Nanobody mutations against a Campylobacter fetus CDC27 family protein

The nanobody covers a largely helical surface of this CDC27 family protein from Campylobacter fetus, where aromatic and aliphatic side chains lie among charged ones. All structures and binding changes here are computed predictions, and none is measured.

Target sequence, possibly a single domain: MIIKYAILLAEEFYKQNDYENAIKWAFTINSIDENEVKGWVIFAKAKYKIGKKEDALTVLNALQEKNISASIEELIEQIKKETL

Starting nanobody: EVQLVESGGGVVQPGGSLRLSCVASRILSKLLVMAWYRQTPGNQRDWLATILYGGSSSYADSVKGRFTVSRDNAKNTVYLQMNSLRPEDTALYYCRDLFRDYWGQGTLVTVSS

Computed backbone of the complex, before any changes:
């Protein structure tokens, strides 16, 4: 399966509030390419939505270790403030 | 069937070091997101560190600078290097697969004179 279809599926499942399938397809994205930030972001957002705020934050903070991203920093702040 | 097995716990003096290992069964294809926790009697498990497949990691403030998480993907193993140990680090230490939500059995670390 090519990675762009896994991204589209993970994003669509997240949009529809199907967080379990969003996580499954995020796993598929990063199994293909561990550097694909979209997979990690969808995973973290879905984990937050199912009540796993700490899990989400630990992953997003790890993503920021080597390369700070303003969009990921904003997401971290939204999750901390519970405004996502 | 999925198993995570921690090892490397033991008794160490304050200021000492230990390295914990977490080995995953060969059935797990990739350990995309792994984390370490610890638990003292009467308390919930506390998060310590998370590591992504590529090695990027994050740490709880209480252990930053003293603990280092690392991984050897060829061995399906994650490590926790613990330095400058203090009596308050005495706990049962667990590894966890955050994608699959699996836990190991724990390994006991005792920091005592």
């Amino acid at each position: 399966m090519i990675i762009k279809y896994a991204i589209l599926l993970a994003e669509e499942f997240y949009k529809q509030n199907d967080y379990e399938n969003a996580i499954k397809w995020a796993f598929t994205i990063n199994s293909i390419d561990e550097n694909e930030v979209k997979g990690w972001v969808i995973f973290a957002k879905a984990k937050y939505k199912i009540g796993k705020k700490e899990d989400a934050l630990t992953v997003l903070n790890a993503l920021q270790e080597k390369n700070i991203s303003a969009s990921i920093e904003e997401l971290i702040e939204q999750i901390k403030k519970e405004t996502l | 069937e999925v198993q995570l097995v921690e090892s490397g716990g033991g008794v160490v003096q304050p200021g000492g070091s230990l390295r914990l290992s977490c080995v995953a069964s060969r059935i797990l294809s990739k350990l995309l997101v792994m984390a370490w926790y610890r638990q003292t009697p009467g308390n919930q498990r506390d998060w310590l560190a998370t590591i992504l497949y590529g090695g990027s990691s994050s740490y709880a403030d209480s252990v930053k600078g003293r603990f280092t998480v690392s991984r050897d993907n060829a061995k399906n193993t994650v490590y926790l290097q613990m330095n400058s140990l203090r009596p308050e680090d005495t706990a049962l230490y667990y590894c966890r697969d955050l994608f699959r939500d699996y836990w190991g059995q724990g390994t006991l670390v005792t920091v005592s004179s």

Numbering runs sequentially along each chain rather than by an antibody scheme. Residues belong to the nanobody unless marked as the target's. Each design is built on and compared with the baseline, the best design so far.

1. What happens with Val33Ala and Arg100Leu, when Val33 in CDR1 rests on target Trp40 and Arg100 in CDR3 on target Phe27? The design is superior by the score and becomes the baseline, carrying both mutations. Ala33 only grazes target Trp40 and Val59, and Leu100 hardly reaches target Phe27. Less bulk may ease the fit, but this comparison cannot separate the mutations.

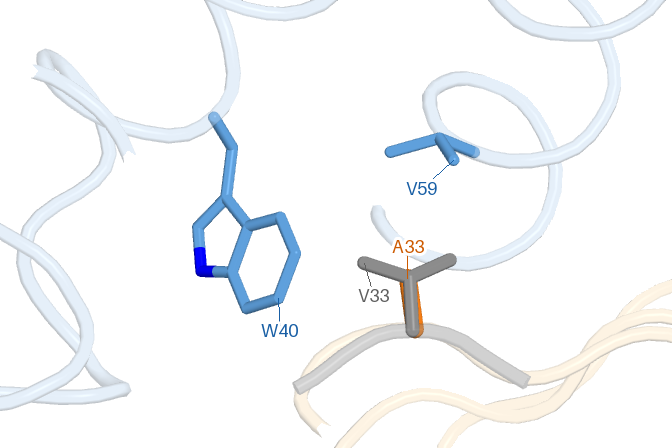
Val33Ala beside target Trp40 and Val59, with the old side chain gray, the new one orange and target residues blue. Only one of the repeated predictions is pictured each time, with dashes for its possible hydrogen bonds; the text counts only contacts that most of the models share.

2. Tyr53 in CDR2 lies against target Glu34, so what does Tyr53Arg do? The score is about level, and the baseline stays. Arginine keeps the contact and adds a salt bridge, while Lys30 loses its hydrogen bond to the backbone of target Ser31. These changes may cancel.

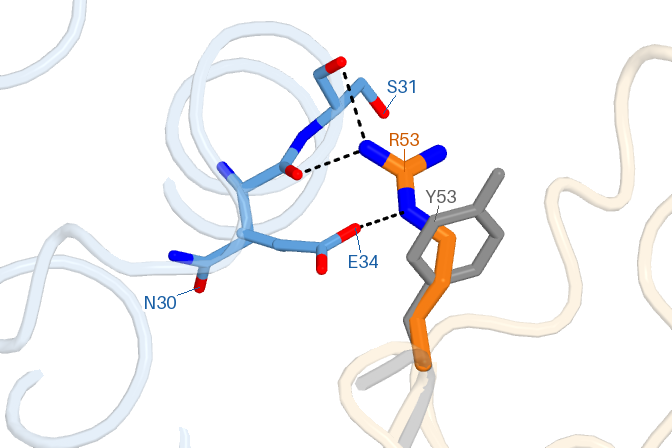
Tyr53Arg with target Asn30, Ser31 and Glu34.

3. How does Ser57Ile fare in CDR2, where the serine's backbone hydrogen-bonds to target Glu65? It is expected neither to help nor to hurt. Isoleucine makes the same bond, which probably depends little on the side chain.

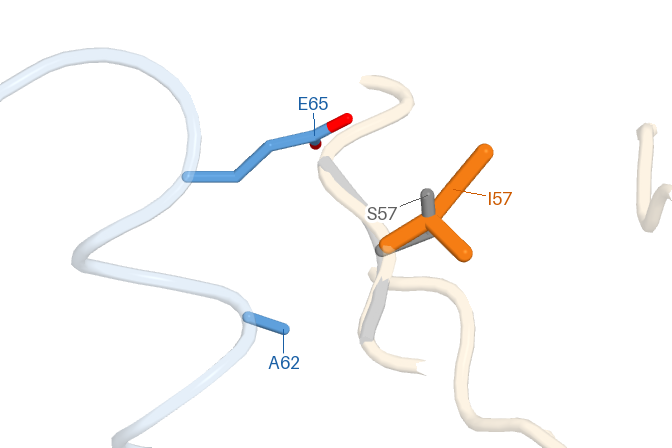
Ser57Ile near target Ala62 and Glu65.

4. What comes of Leu98Phe, at a CDR3 residue whose backbone hydrogen-bonds to target Lys47? By the model, the design is far less likely to bind. The ring keeps that bond and presses on target Phe43, Asp55 and Val59. However, Thr50 loses its hydrogen bond to target Thr58, and framework Trp47 leaves target Glu54, suggesting that the ring displaces neighbouring parts of the interface.

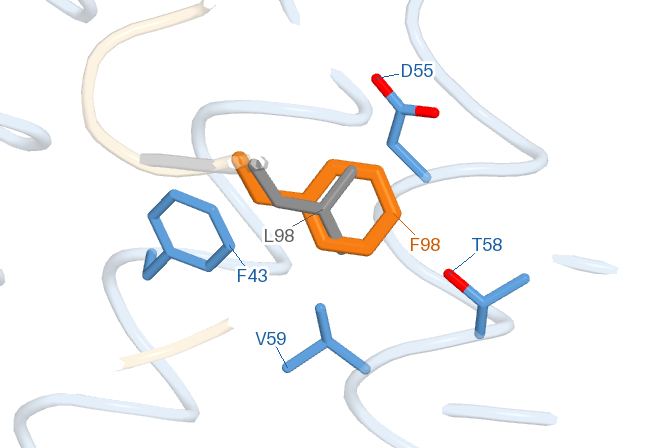
Leu98Phe among target Phe43, Asp55, Thr58 and Val59.

5. Gly54 in CDR2 makes a backbone hydrogen bond to target Lys66; does Gly54Ala matter? The score hardly moves. Alanine gives up that bond and brushes target Glu34 and Asn35, while Ser56 gains a hydrogen bond to the backbone of target Ala62, perhaps compensating.

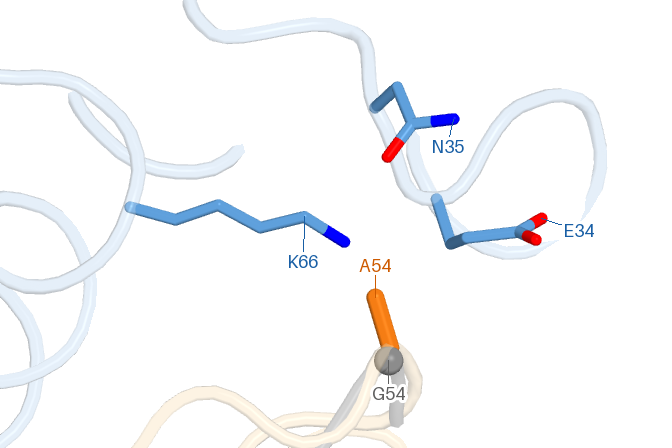
Gly54Ala with target Glu34, Asn35 and Lys66.

6. What about Leu32Phe with Ser57Ala, where Leu32 in CDR1 contacts target Phe27 and Asn30, and Ser57 bonds to target Glu65? The pair is expected to hurt. Ala57 retains the backbone bond and Phe32 extends to target Trp40 and Phe43, but Lys30 loses its bond to target Ser31 and Phe99 leaves target Ala26. Crowding by the ring is plausible, though neither mutation is tested alone.

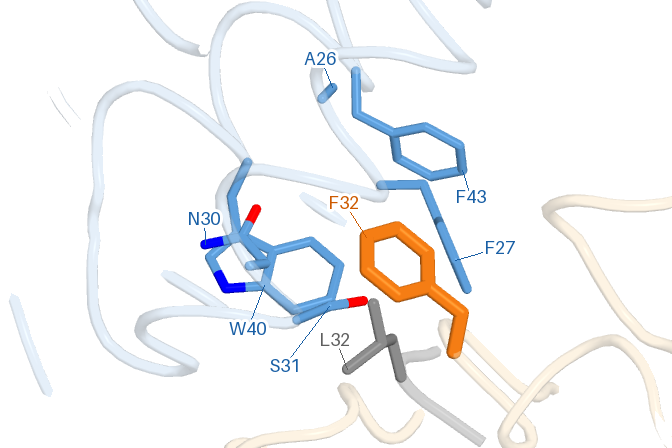
Leu32Phe with target Phe27, Asn30, Trp40 and Phe43.

7. Does Ser57Tyr alter things at the backbone link to target Glu65? The design is about as likely to bind as the baseline, by the model. Tyrosine lies against the glutamate and hydrogen-bonds to it in place of the backbone link, apparently an even trade.

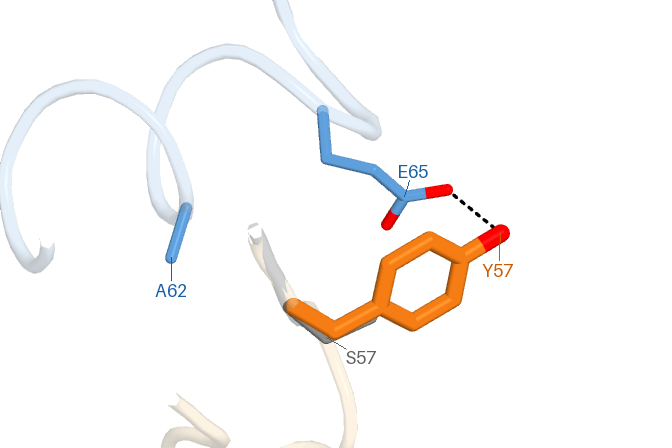
Ser57Tyr near target Ala62 and Glu65.

8. Leu52 in CDR2 nestles against target Trp40, Val59, Ala62 and Leu63, so how does Leu52Gln do? It is far inferior by the score. The model cannot place this nanobody reliably, so its contacts are unknown. A polar amide probably suits this hydrophobic patch poorly.

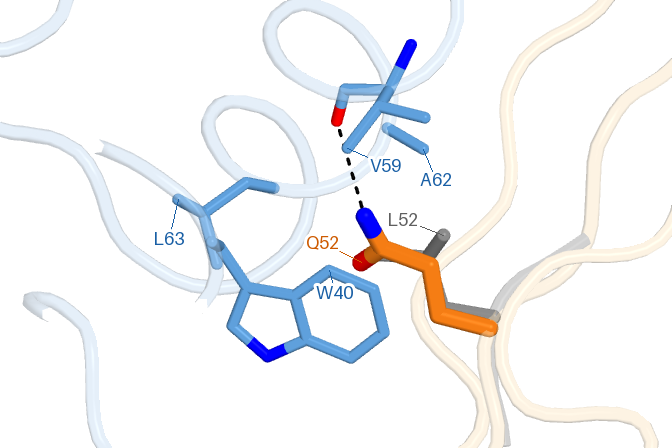
Leu52Gln with target Trp40, Val59, Ala62 and Leu63.

9. What follows from Leu32Ile, where leucine touches target Phe27 and Asn30? The score is essentially unchanged. Isoleucine keeps those contacts and also reaches target Ser31 and Trp40. An aliphatic side chain of the same size seems to serve equally well.

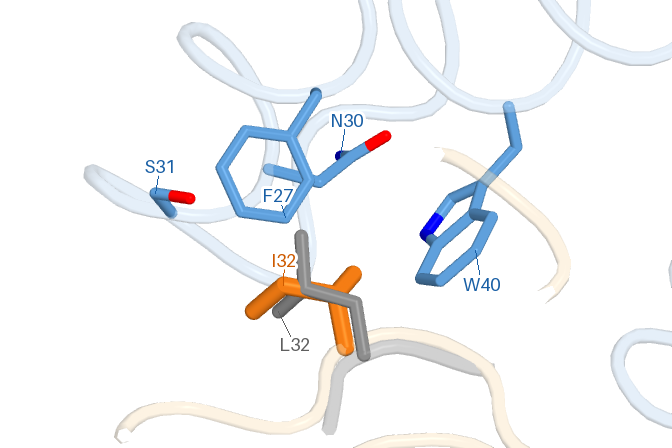
Leu32Ile with target Phe27, Asn30, Ser31 and Trp40.

10. How do Ser57Val and Leu98Lys fare, at residues whose backbones bond to target Glu65 and Lys47, respectively? The model rates this design less likely to bind. Both bonds survive, and Lys98 forms salt bridges with target Glu54 and Asp55 and a hydrogen bond to target Thr58. Thr50, however, loses its hold on that threonine. Since position 57 tolerates other changes, lysine is the likelier cause, though it is not isolated.

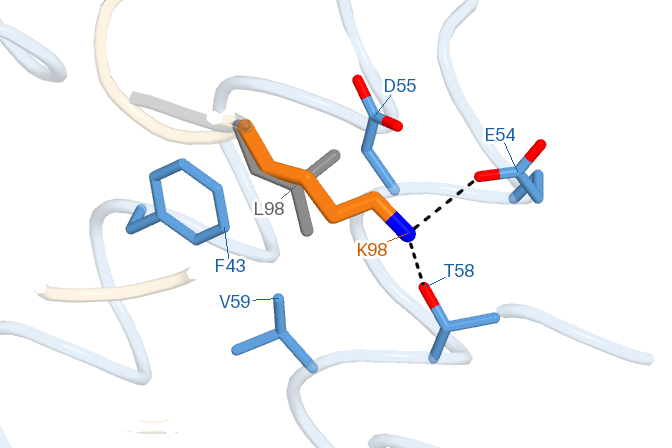
Leu98Lys with target Glu54, Asp55 and Thr58.

11. What if Tyr53Arg, beside target Glu34, joins Leu98Pro, at the backbone bond to target Lys47? Together they are expected to hurt greatly. Arg53 forms a salt bridge with the glutamate, and Pro98 keeps the backbone bond while touching target Asp55 and Val59. Yet Thr50 and Ser58 both lose hydrogen bonds to target Thr58. Tyr53Arg alone is neutral, which points to proline, perhaps through a reshaped CDR3.

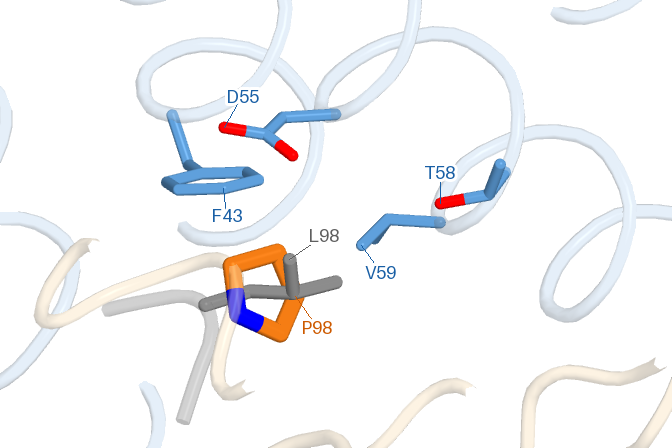
Leu98Pro with target Phe43, Asp55, Thr58 and Val59.

12. What does Leu52Met do against target Trp40, Val59, Ala62 and Leu63? The design is far less likely to bind, by the model. Methionine touches the same residues, so the contacts do not explain the drop. Leucine's branched shape may fit better than a flexible chain.

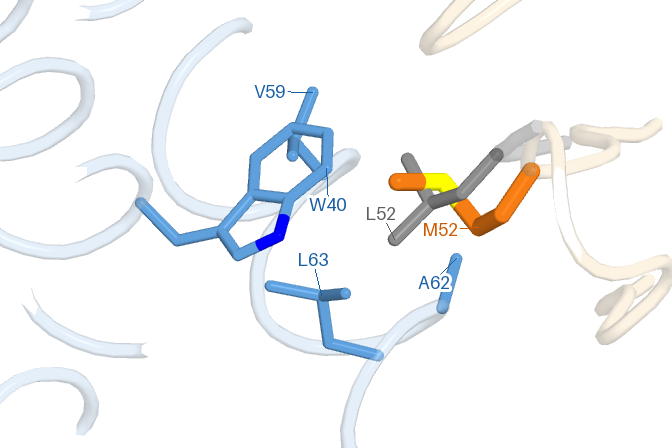
Leu52Met with target Trp40, Val59, Ala62 and Leu63.

13. And Leu52Pro, where leucine covers that same hydrophobic patch? By the score it is far inferior, and no dependable binding arrangement emerges. Proline lacks leucine's reach and may also distort CDR2.

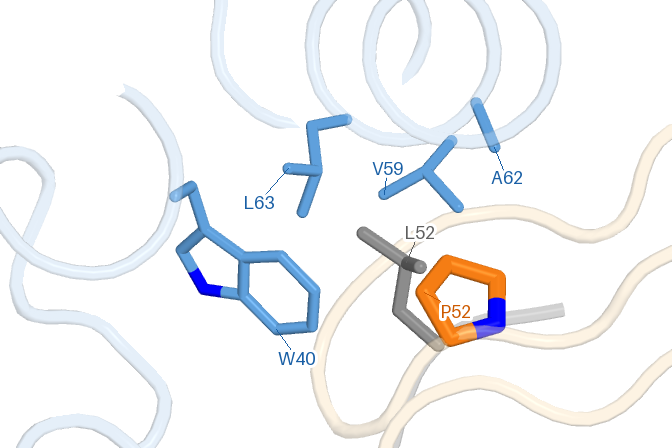
Leu52Pro with target Trp40, Val59, Ala62 and Leu63.

14. Leu28 in CDR1 has no lasting target contact, and Ser57 bonds to target Glu65; what do Leu28Ile and Ser57Thr bring? No real change in binding is expected. Ile28 likewise makes no lasting contact, while Thr57 keeps the backbone bond and adds another hydrogen bond to the glutamate. Such a bond may gain little if water competes for it.

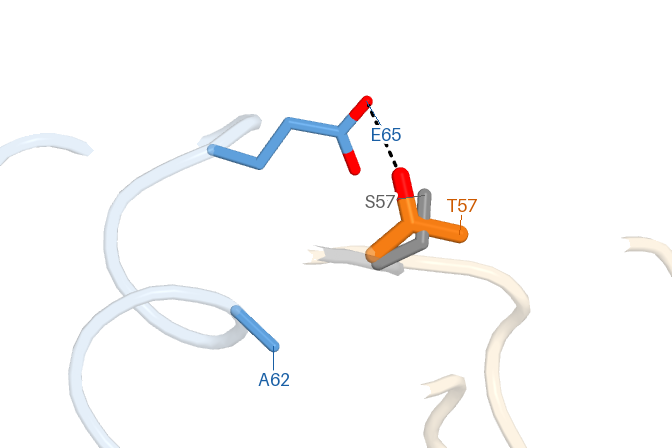
Ser57Thr near target Ala62 and Glu65.

15. What is the effect of Ser58Gly in CDR2, where serine hydrogen-bonds to the backbone of target Thr58 and touches target Asn61 and Ala62? It is expected to hurt badly. Glycine loses the bond and scarcely meets the other residues, and Leu52 slips off target Val59. The small hydroxyl side chain seems to hold CDR2 against this helix.

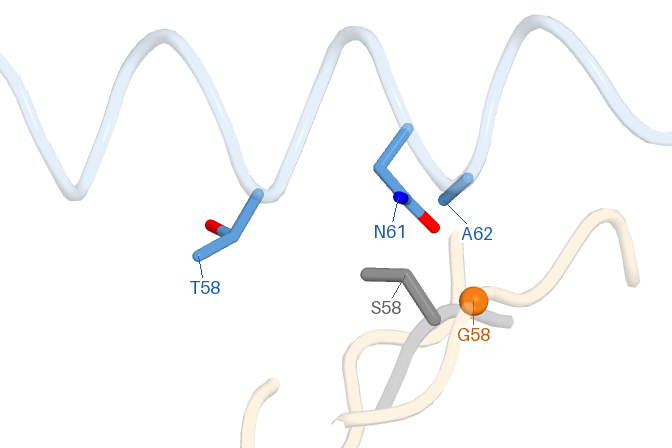
Ser58Gly with target Thr58, Asn61 and Ala62.

16. Phe99 in CDR3 sits against target Ala26, Phe27, Trp40 and Phe43, so what does Phe99Ile change? The design is inferior by the score. Isoleucine reaches only target Phe27 and Phe43, and probably fills this aromatic cluster less well than a broad, flat ring.

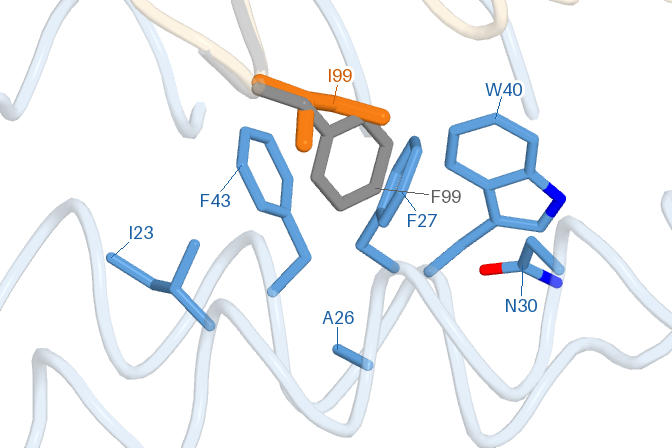
Phe99Ile with target Ala26, Phe27, Trp40 and Phe43.

17. What about Ala33Asp with Leu52Phe, when Ala33 skims target Trp40 and Val59, and Leu52 lies against both as well as target Ala62 and Leu63? Binding is far less likely by the model, which finds no trustworthy placement. A charge beside the hydrophobic patch, an oversized ring on it, or both could be responsible.

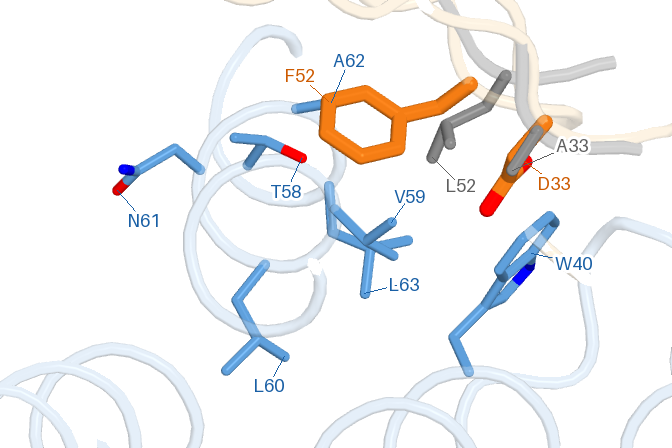
Leu52Phe and Ala33Asp laid onto the earlier design's pose, near target Trp40, Val59, Ala62 and Leu63.

18. Leu100 makes only faint contact with target Phe27; what happens with Leu100Arg, which restores the starting residue? It is expected to help, and this design becomes the baseline. Arginine lies against the ring again, and Leu32 regains contact with target Trp40. The long, positively charged side chain may suit an aromatic face, so the first design's gain appears to come from Val33Ala.

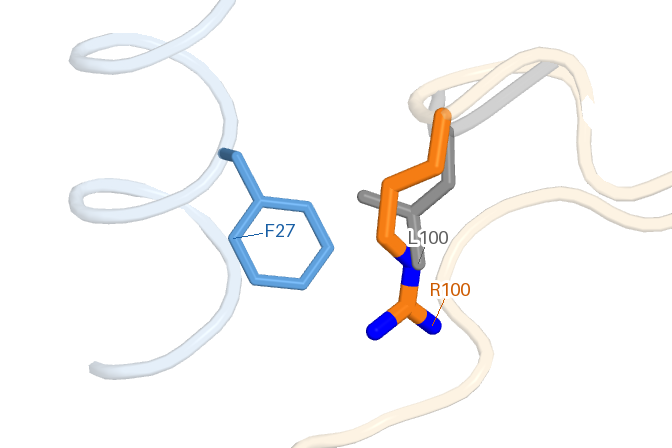
Leu100Arg beside target Phe27.

19. How do Tyr53Lys and Ser58Met fare, when Tyr53 touches target Glu34, and Ser58 bonds to target Thr58 while contacting target Asn61 and Ala62? The design is far inferior by the score. Both new residues keep the packing, but Met58 lacks the hydrogen bond, and Leu32 leaves target Trp40. The missing bond echoes Ser58Gly, although a share for Lys53 cannot be excluded.

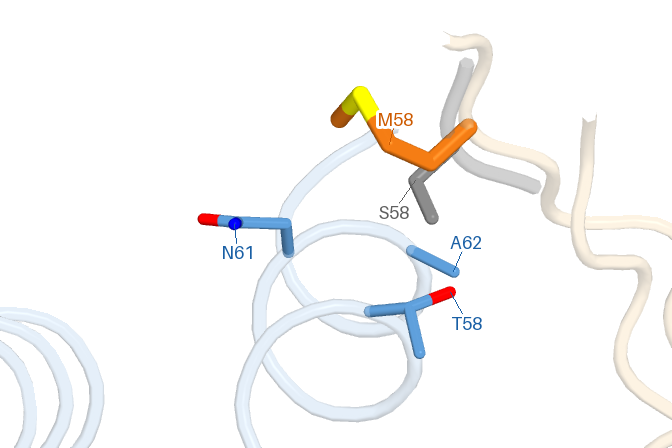
Ser58Met with target Thr58, Asn61 and Ala62.

The best overall is design 18, which has a confidently predicted interface and is far superior to the start by the score. Val33Ala is its only net mutation and so earns the credit. Alanine may let the nanobody settle better around target Trp40, though the contacts do not establish why.

Final nanobody: EVQLVESGGGVVQPGGSLRLSCVASRILSKLLAMAWYRQTPGNQRDWLATILYGGSSSYADSVKGRFTVSRDNAKNTVYLQMNSLRPEDTALYYCRDLFRDYWGQGTLVTVSS

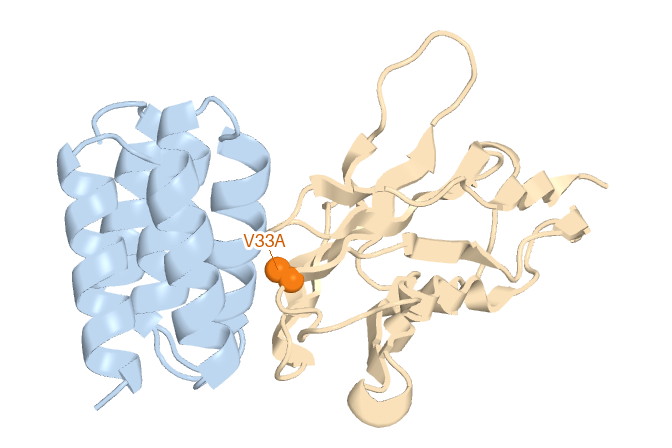
The final complex, with the target pale blue, the nanobody pale orange and the side chain that differs from the start as orange spheres.

What does this target want from a binder? The predictions favor closely fitted hydrophobic side chains around target Trp40: leucine at 52, phenylalanine at 99, leucine or isoleucine at 32, and a small alanine at 33. They prefer arginine to leucine at 100, against target Phe27. They also favor Ser58 and Leu98, with the hydrogen bonds from Ser58 and Thr50 to target Thr58 intact. Positions 53, 54 and 57 tolerate the single mutations tried, without gain.

The predictions argue against replacing Leu52, even with methionine, against removing the hydroxyl at 58, and against giving up the ring at 99. Phenylalanine at 98 is also disfavored, as, less certainly, are lysine and proline there. Added salt bridges or packing bring no predicted benefit when they come with the loss of the hydrogen bonds to target Thr58.